Interviewer: The target is a bacterial HEPN domain-containing protein: MKNEFLAKATENISAAELLFDNELYNASANRAYYAAFHAAIAALAAIGVETEAISHPAAQSQFNAELIHRRKIYPSRLKSYLSHLQEERNTADYKRDSVSKKVASRQLKKAKDFVETIVQEIEK

The starting nanobody, numbered sequentially along its chain, is: QLQLVESGGGLVQAGGSMRLSCAASGTSSIYLMGWHRQAPGKQRELVAKIYNSGTYYDDSVKGRFTISRDNTKNTVYLQMNSLKVEDTAVYYCAARSMLGSDTDYWGQGTQVTVSS

Co-folded model of the target and the binder:
Amino acid sequence: MKNEFLAKATENISAAELLFDNELYNASANRAYYAAFHAAIAALAAIGVETEAISHPAAQSQFNAELIHRRKIYPSRLKSYLSHLQEERNTADYKRDSVSKKVASRQLKKAKDFVETIVQEIEK
Amino acid sequence: QLQLVESGGGLVQAGGSMRLSCAASGTSSIYLMGWHRQAPGKQRELVAKIYNSGTYYDDSVKGRFTISRDNTKNTVYLQMNSLKVEDTAVYYCAARSMLGSDTDYWGQGTQVTVSS
């Protein structure tokens, strides 16, 4: 589970950047969220918390509770990243408004920080 | 630490072809590689990028240049066809890794000179 979801996270970062470079900002924001979501699943798997059916709220809640608060493995700046990324994925997928270049750029940076921090910790 | 080594540059006549190579060594988890170039007296400019599932080209090279990657060797290639004098530049390989800093890694560059 850890290695499979880490590979998915990396693939989605690459896809998000490709989409951003081609001015497909809704799709870029969508992939940015899923990159972070898959990285969170990989991080939980790395400490023995594994489920293929993990829900979006459960992934966010367990990542924050187990990996930031209880075990202090990841820095507190990551605490709201999943929810912020999900908000813009919801805009991209379900709302009339489109994600702007500026918003997509911020989301891509946030997803990169989240995924890179997790990759670096797991590869220790 | 990620190290990038370019090779394949040199002198070529206008209309000719040349292939550049860039080998990456050191860290893993590279998710983006690409080529930039810098002509004398100009700023460095993007030429092409290769992602895990796609490519991007600057308009000035579309249809003439092809970027490709050998994932088993962490090597990226730039096939340059129909070369023009204005393609004369130092060509730099660039990469981004999940294990590195937030900045791109750069090679030392290889000179491409297109003569008329």

Designer: All structures and effects on binding here are computed estimates, untested by experiment.

Interviewer: Is Y to N at position 31, in the binder's CDR1 loop, beneficial, detrimental or neutral?

Designer: The starting design cannot be placed reliably on the target, so what its tyrosine touches is unknown. The edit is predicted to be detrimental, and the start remains the running best. The variant cannot be placed either, but it may miss the ring's broad packing surface.

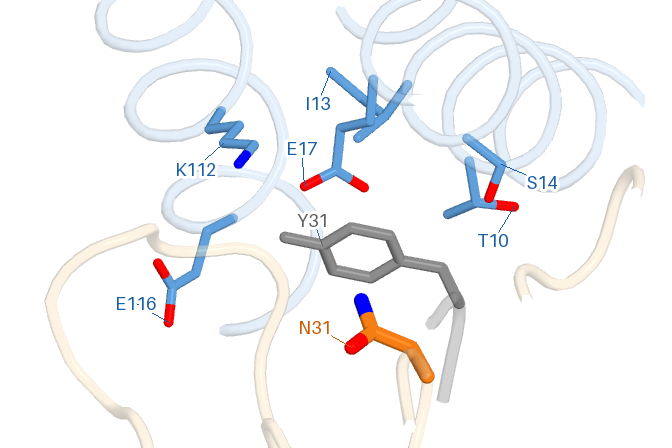
Y to N at position 31, with the old side chain gray, the new one orange and target residues blue, including I13, S14 and E17. Throughout, dashed lines are the polar contacts of just the one model drawn; some don't hold up in repeat predictions, and the text doesn't count them.

Interviewer: Is L to R at position 99, in CDR3, likely to hurt the interaction?

Designer: The leucine's partners are unknown. Predicted binding stays about the same, so the edit is not kept. Arginine does settle against target E123, forming a salt bridge, and makes a backbone hydrogen bond to target Q120. The cost of shedding water from those charges may offset their attraction.

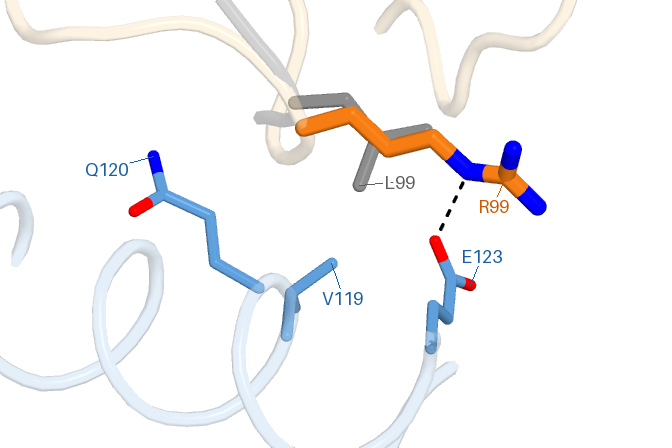
L to R at position 99, with target V119, Q120 and E123.

Interviewer: What happens when the binder carries L to Q at position 32?

Designer: This CDR1 leucine has no assignable contacts. Binding is expected to stay level, and leucine stays. The pose remains uncertain, though tolerance of a flexible, polar residue suggests that a hydrophobic side chain is not essential here.

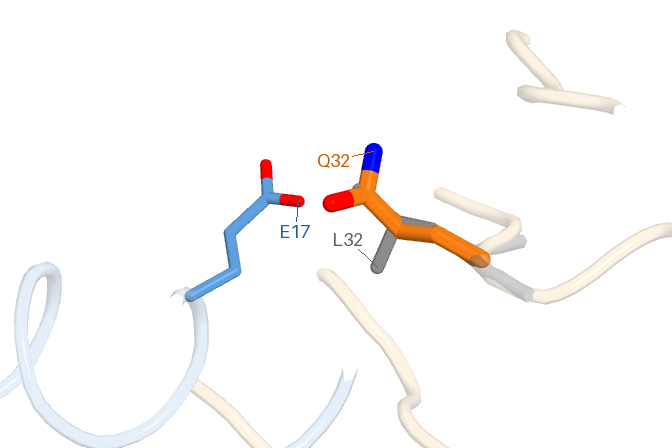
L to Q at position 32, with target E17.

Interviewer: Does L to I at position 99, replacing that unplaced CDR3 leucine, weaken or strengthen the association?

Designer: It weakens it in the prediction, and no dependable pose emerges. Isoleucine is the same size but branches closer to the backbone, so shape may matter more than hydrophobicity alone.

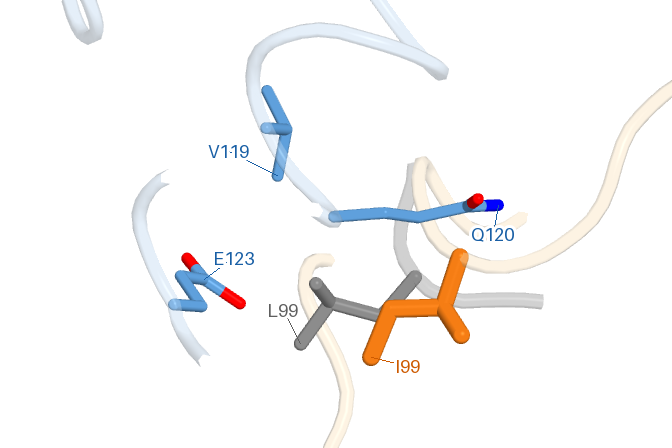
L to I at position 99, with target V119, Q120 and E123.

Interviewer: Suppose Y to V at position 31 is introduced, where the tyrosine's partners are unknown. What happens?

Designer: Predicted binding weakens. Valine's contacts are unresolved too, but with both a small polar and a small hydrophobic replacement faring worse, I infer that the ring or its reach matters.

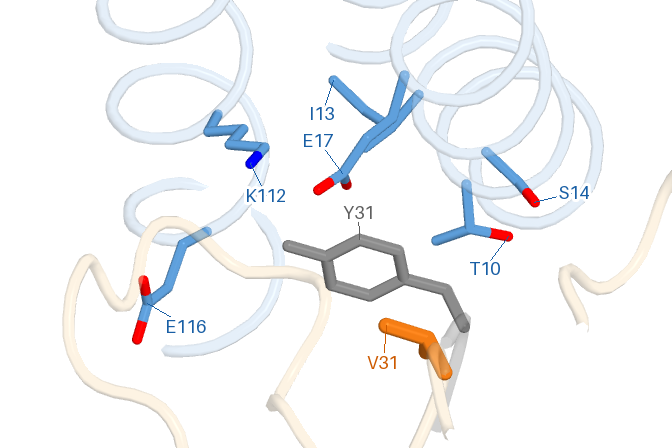
Y to V at position 31, with target residues including I13, S14 and E17.

Interviewer: Which label fits L to Y at position 99: beneficial, detrimental or neutral?

Designer: Again I have no contacts for the leucine. The computed effect is detrimental, and tyrosine's placement is unclear. Since the long, flexible arginine is tolerated, the trouble may be the ring's rigid width.

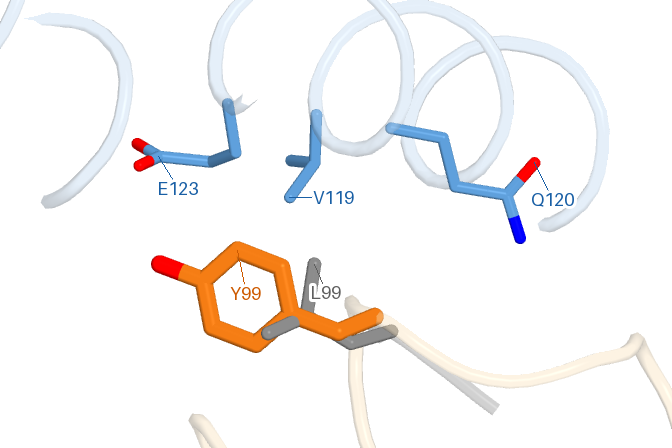
L to Y at position 99, with target V119, Q120 and E123.

Interviewer: Is K to A at position 49, in CDR2, likely to hurt?

Designer: I cannot assign the lysine a partner in the start. Yes, the edit is predicted to hurt, again without a trustworthy pose. Alanine removes a positive charge, which might otherwise pair with an acidic target residue.

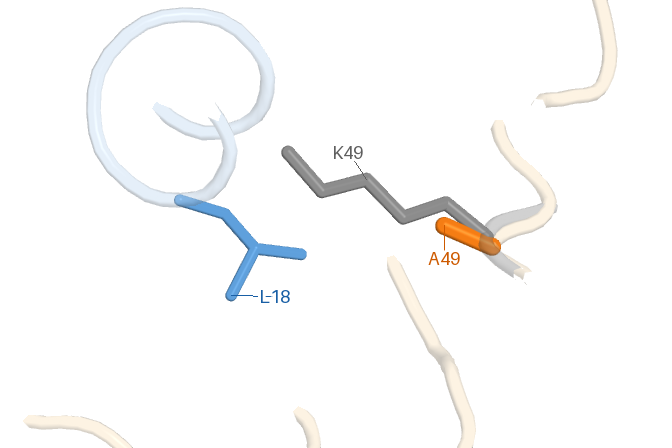
K to A at position 49, with the old binder overlaid on the new pose and target L18 drawn.

Interviewer: What happens to binding with Y to E at position 51?

Designer: This CDR2 tyrosine's contacts are undetermined. Modelled binding deteriorates. Glutamate cannot be placed reliably, but it gives up an aromatic surface and adds negative charge, and either could be costly.

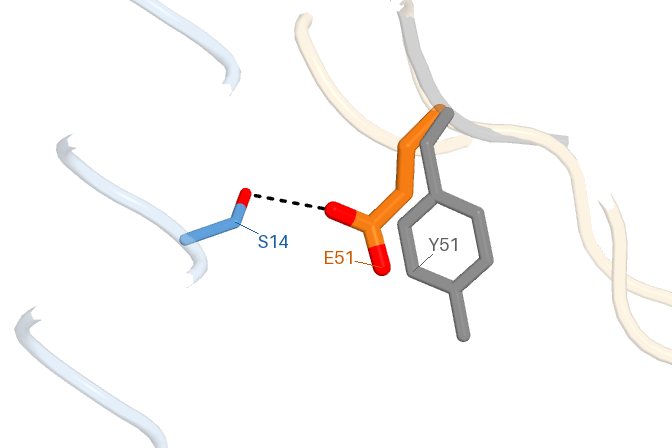
Y to E at position 51, with the old binder overlaid on the new pose and target S14 drawn.

Interviewer: Does G to L at position 54 weaken or strengthen the association?

Designer: Where this CDR2 glycine lies against the target is uncertain. The edit is expected to weaken binding, and there are no firm contacts to explain why. Glycine permits backbone turns that other residues resist, so leucine may strain the loop or simply need too much room.

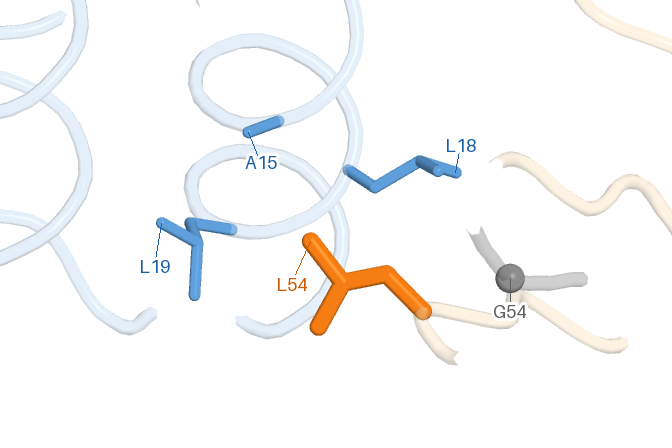
G to L at position 54, with target A15, L18 and L19.

Interviewer: Suppose Y to H at position 51 and N to L at position 52 go in together. What follows?

Designer: Neither original CDR2 residue has known partners. Predicted binding weakens, and the new contacts are just as obscure. The ring shrinks while its neighbor loses a polar amide, and I cannot separate those effects.

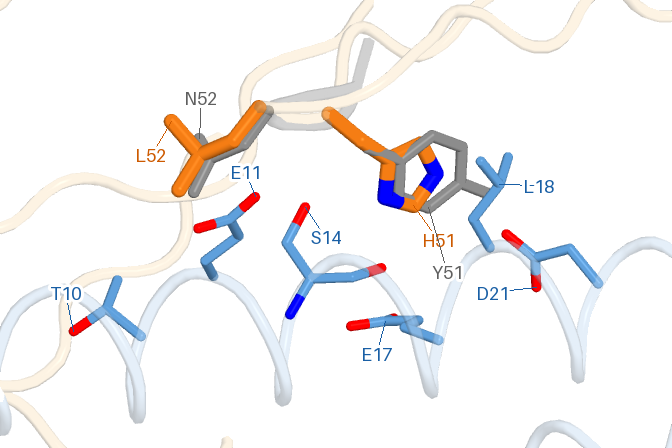
Y to H at position 51 and N to L at position 52, with target residues including S14, E17, L18 and D21.

Interviewer: Would you call Y to K at position 31 beneficial, detrimental or neutral?

Designer: It replaces the same unplaced CDR1 tyrosine, and the prediction is detrimental. Lysine finds no clear position on the target. It is long, so reach alone apparently cannot substitute for tyrosine's ring and hydroxyl.

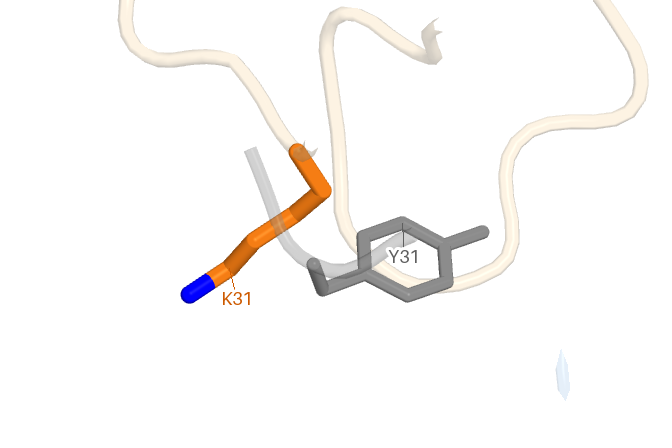
Y to K at position 31, with the old binder overlaid on the new pose and no target residue near enough to draw.

Interviewer: Is Y to R at position 31, with G to R at position 100, likely to hurt?

Designer: Contacts are unknown for both the tyrosine and this CDR3 glycine. Yes, computed binding suffers, and the pose stays unsettled. That fits the other losses of binder Y31, though the arginine at position 100 could also contribute.

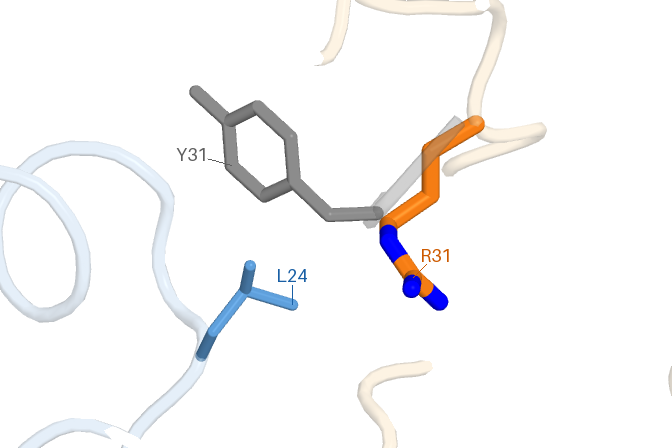
Y to R at position 31, with the old binder overlaid on the new pose and target L24 drawn.

Interviewer: What happens when the binder carries N to Q at position 52 and M to Y at position 98?

Designer: I cannot say what the CDR2 asparagine or CDR3 methionine touches. Binding is predicted to deteriorate, with no reliable contacts to account for it. One edit lengthens an amide and the other swaps a pliable chain for a ring, and either might fit poorly.

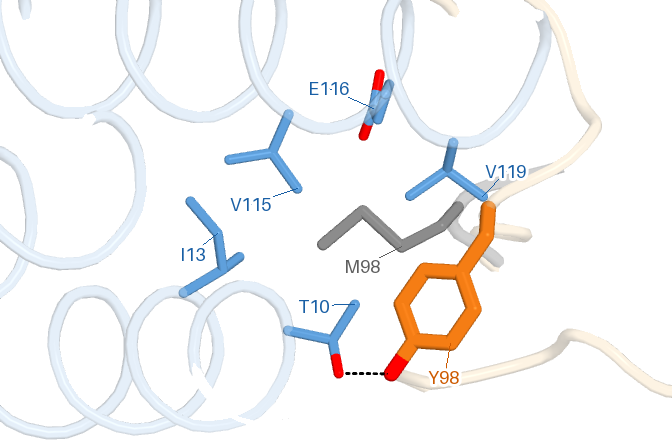
M to Y at position 98, with target T10, I13, V115, E116 and V119.

Interviewer: At those same unplaced residues, does N to R at position 52 with M to W at position 98 weaken or strengthen the association?

Designer: It weakens the modelled association, and the variant's orientation is doubtful. Both side chains grow considerably, so crowding is plausible, but neither edit can be blamed individually.

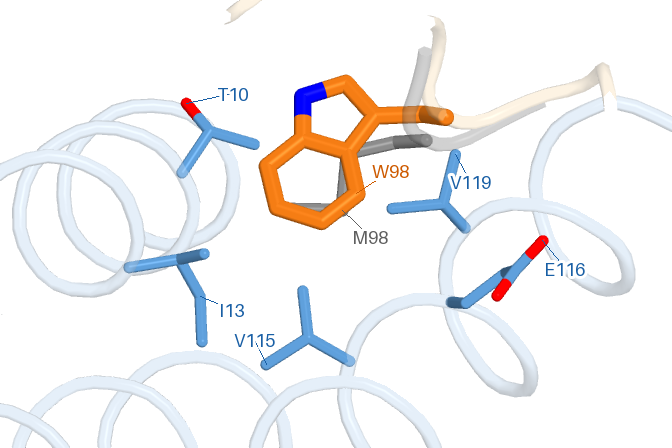
M to W at position 98, with target T10, I13, V115, E116 and V119.

Interviewer: Suppose the binder takes Y to R at position 56 and L to Y at position 99. What then?

Designer: The CDR2 tyrosine, like the leucine, has no established partners. Binding is expected to weaken, and the new contacts cannot be read. Tyrosine at position 99 is already unfavorable alone, so this says little about position 56.

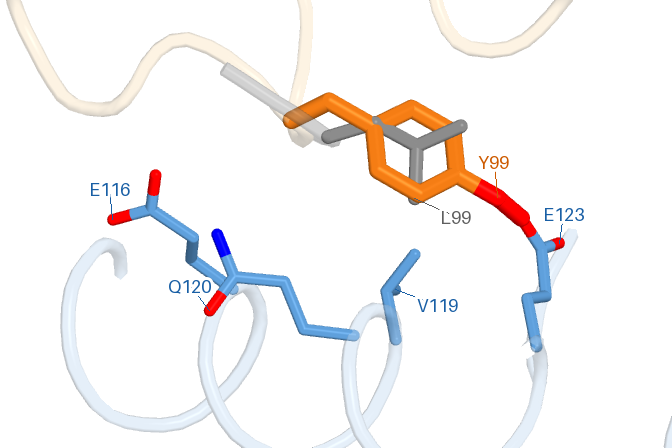
L to Y at position 99, with target E116, V119, Q120 and E123.

Interviewer: Is M to F at position 98, by itself, beneficial, detrimental or neutral?

Designer: The methionine's contacts are still undefined. The computed effect is detrimental, so the start remains the running best. Phenylalanine has no secure placement, but this variant isolates the position and suggests that a flexible chain suits it better than a ring. That agrees with the paired edits that put tyrosine or tryptophan there.

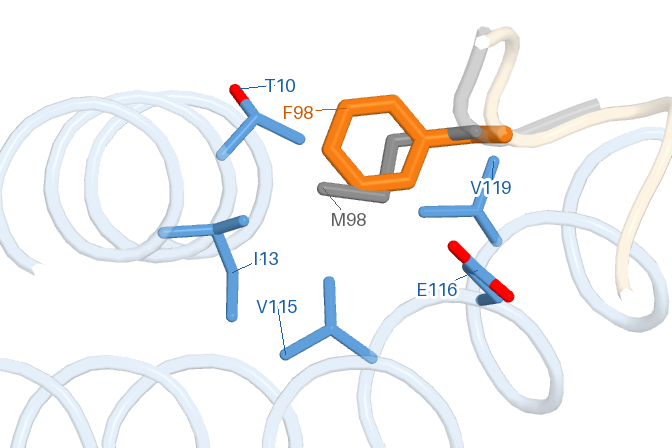
M to F at position 98, with target T10, I13, V115, E116 and V119.

Interviewer: Is S to M at position 101 likely to hurt the interaction?

Designer: This CDR3 serine has no identifiable partners. No, the edit is predicted to help, and this variant becomes the running best. Methionine rests against target K112, V115 and E116 and makes a backbone hydrogen bond to E116. Lysine and glutamate have hydrocarbon stems beneath their charged tips, and together with the valine they probably offer a nonpolar surface that methionine can cover and serine cannot.

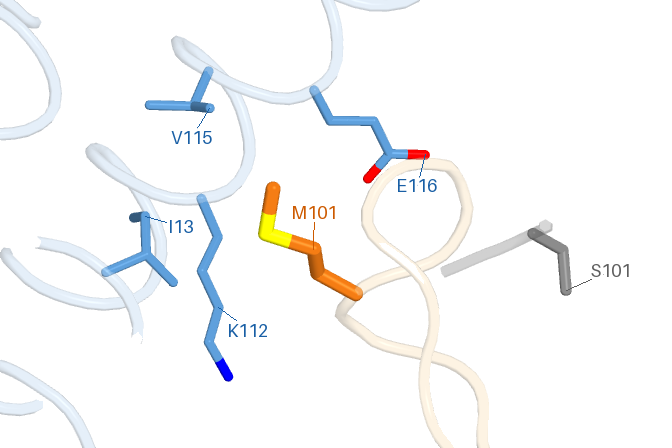
S to M at position 101, with the old binder overlaid on the new pose and target I13, K112, V115 and E116 drawn.

Interviewer: With binder M101 carried forward, what happens on adding L to H at position 32?

Designer: In the running best, the leucine only grazes target E17. Predicted binding deteriorates sharply, so leucine stays. The binder no longer has a dependable pose, and losing so light a contact does not explain that. Glutamine is tolerated here in the starting design, so perhaps histidine's rigid ring disturbs the arrangement of the binder's own loops.

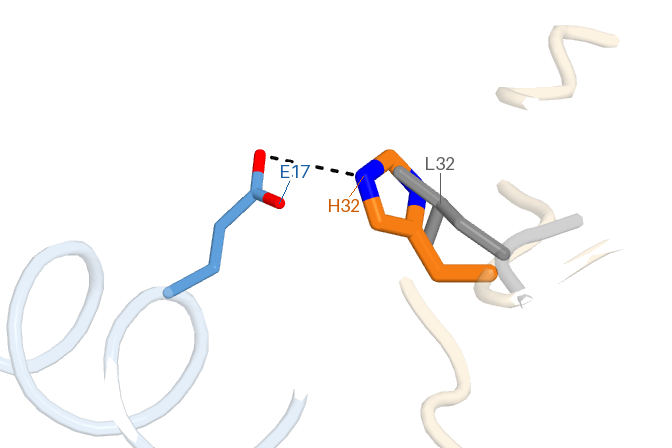
L to H at position 32, with target E17.

Interviewer: Does S to T at position 53, together with G to Y at position 100, weaken or strengthen the association?

Designer: The CDR2 serine hydrogen-bonds to target S14, and the CDR3 glycine just brushes target E116. The pair greatly strengthens the predicted association, and this variant becomes the running best. Threonine lies against target E11, S14 and A15, while tyrosine makes only glancing contact with target E116 and Q120. Binder L99 also gains a backbone hydrogen bond to target Q120.

Threonine's extra methyl group may improve the fit against the helix, and replacing glycine may steady CDR3 in a shape that supports the new hydrogen bond. Neither edit appears alone, so the credit belongs to the pair.

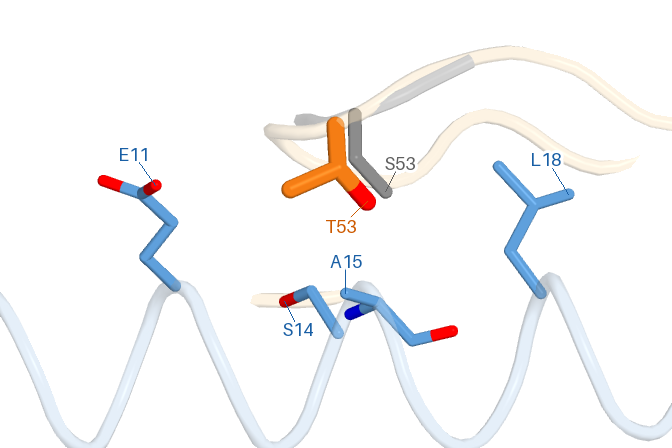
S to T at position 53, with target E11, S14, A15 and L18.

Interviewer: Which design is best overall?

Designer: The one combining S to T at position 53, G to Y at position 100 and S to M at position 101. It is predicted to bind far better than the start, with moderate confidence in the modelled interface. Its sequence is: QLQLVESGGGLVQAGGSMRLSCAASGTSSIYLMGWHRQAPGKQRELVAKIYNTGTYYDDSVKGRFTISRDNTKNTVYLQMNSLKVEDTAVYYCAARSMLYMDTDYWGQGTQVTVSS

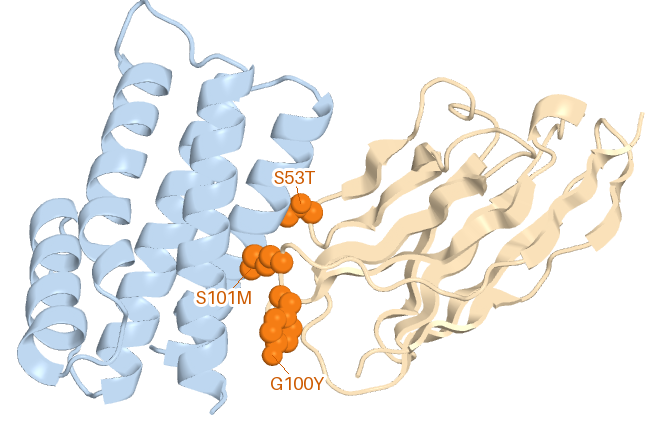
The whole final complex, with the target pale blue, the binder pale orange and the side chains that differ from the start as orange spheres.

Interviewer: What does this target want from a binder?

Designer: The predictions favor covering two helical stretches of the target, T10 to N22 and K112 to E123. On the first, they favor tyrosines that can both pack and hydrogen-bond. Binder Y31 lies on target I13 and E17 and bonds to E17, while binder Y51 covers target S14, E17 and L18 and bonds to D21. Binder Y56 adds packing at target D21 and N22, and the compact binder T53 fits beside target E11, S14 and A15.

Positive side chains meet the acidic residues there. Binder K49 forms a salt bridge with target D21, which may explain why alanine fares worse. Binder R96 pairs with target E17, although it also sits near the like charge of target K112.

Across the two stretches, the predictions favor flexible, nonpolar side chains in CDR3. Binder M98 contacts target T10, I13 and V119, binder M101 contacts target I13, K112 and V115, and binder L99 rests on target V119 and Q120. Backbone hydrogen bonds to target E116 and Q120 accompany that packing, and binder Y100 is favored in company with T53.

They disfavor giving up binder Y31, K49 or Y51, putting rings at positions 98 or 99, and placing isoleucine at 99 or leucine at 54. They weigh heavily against histidine at 32, even though the leucine there hardly meets the target.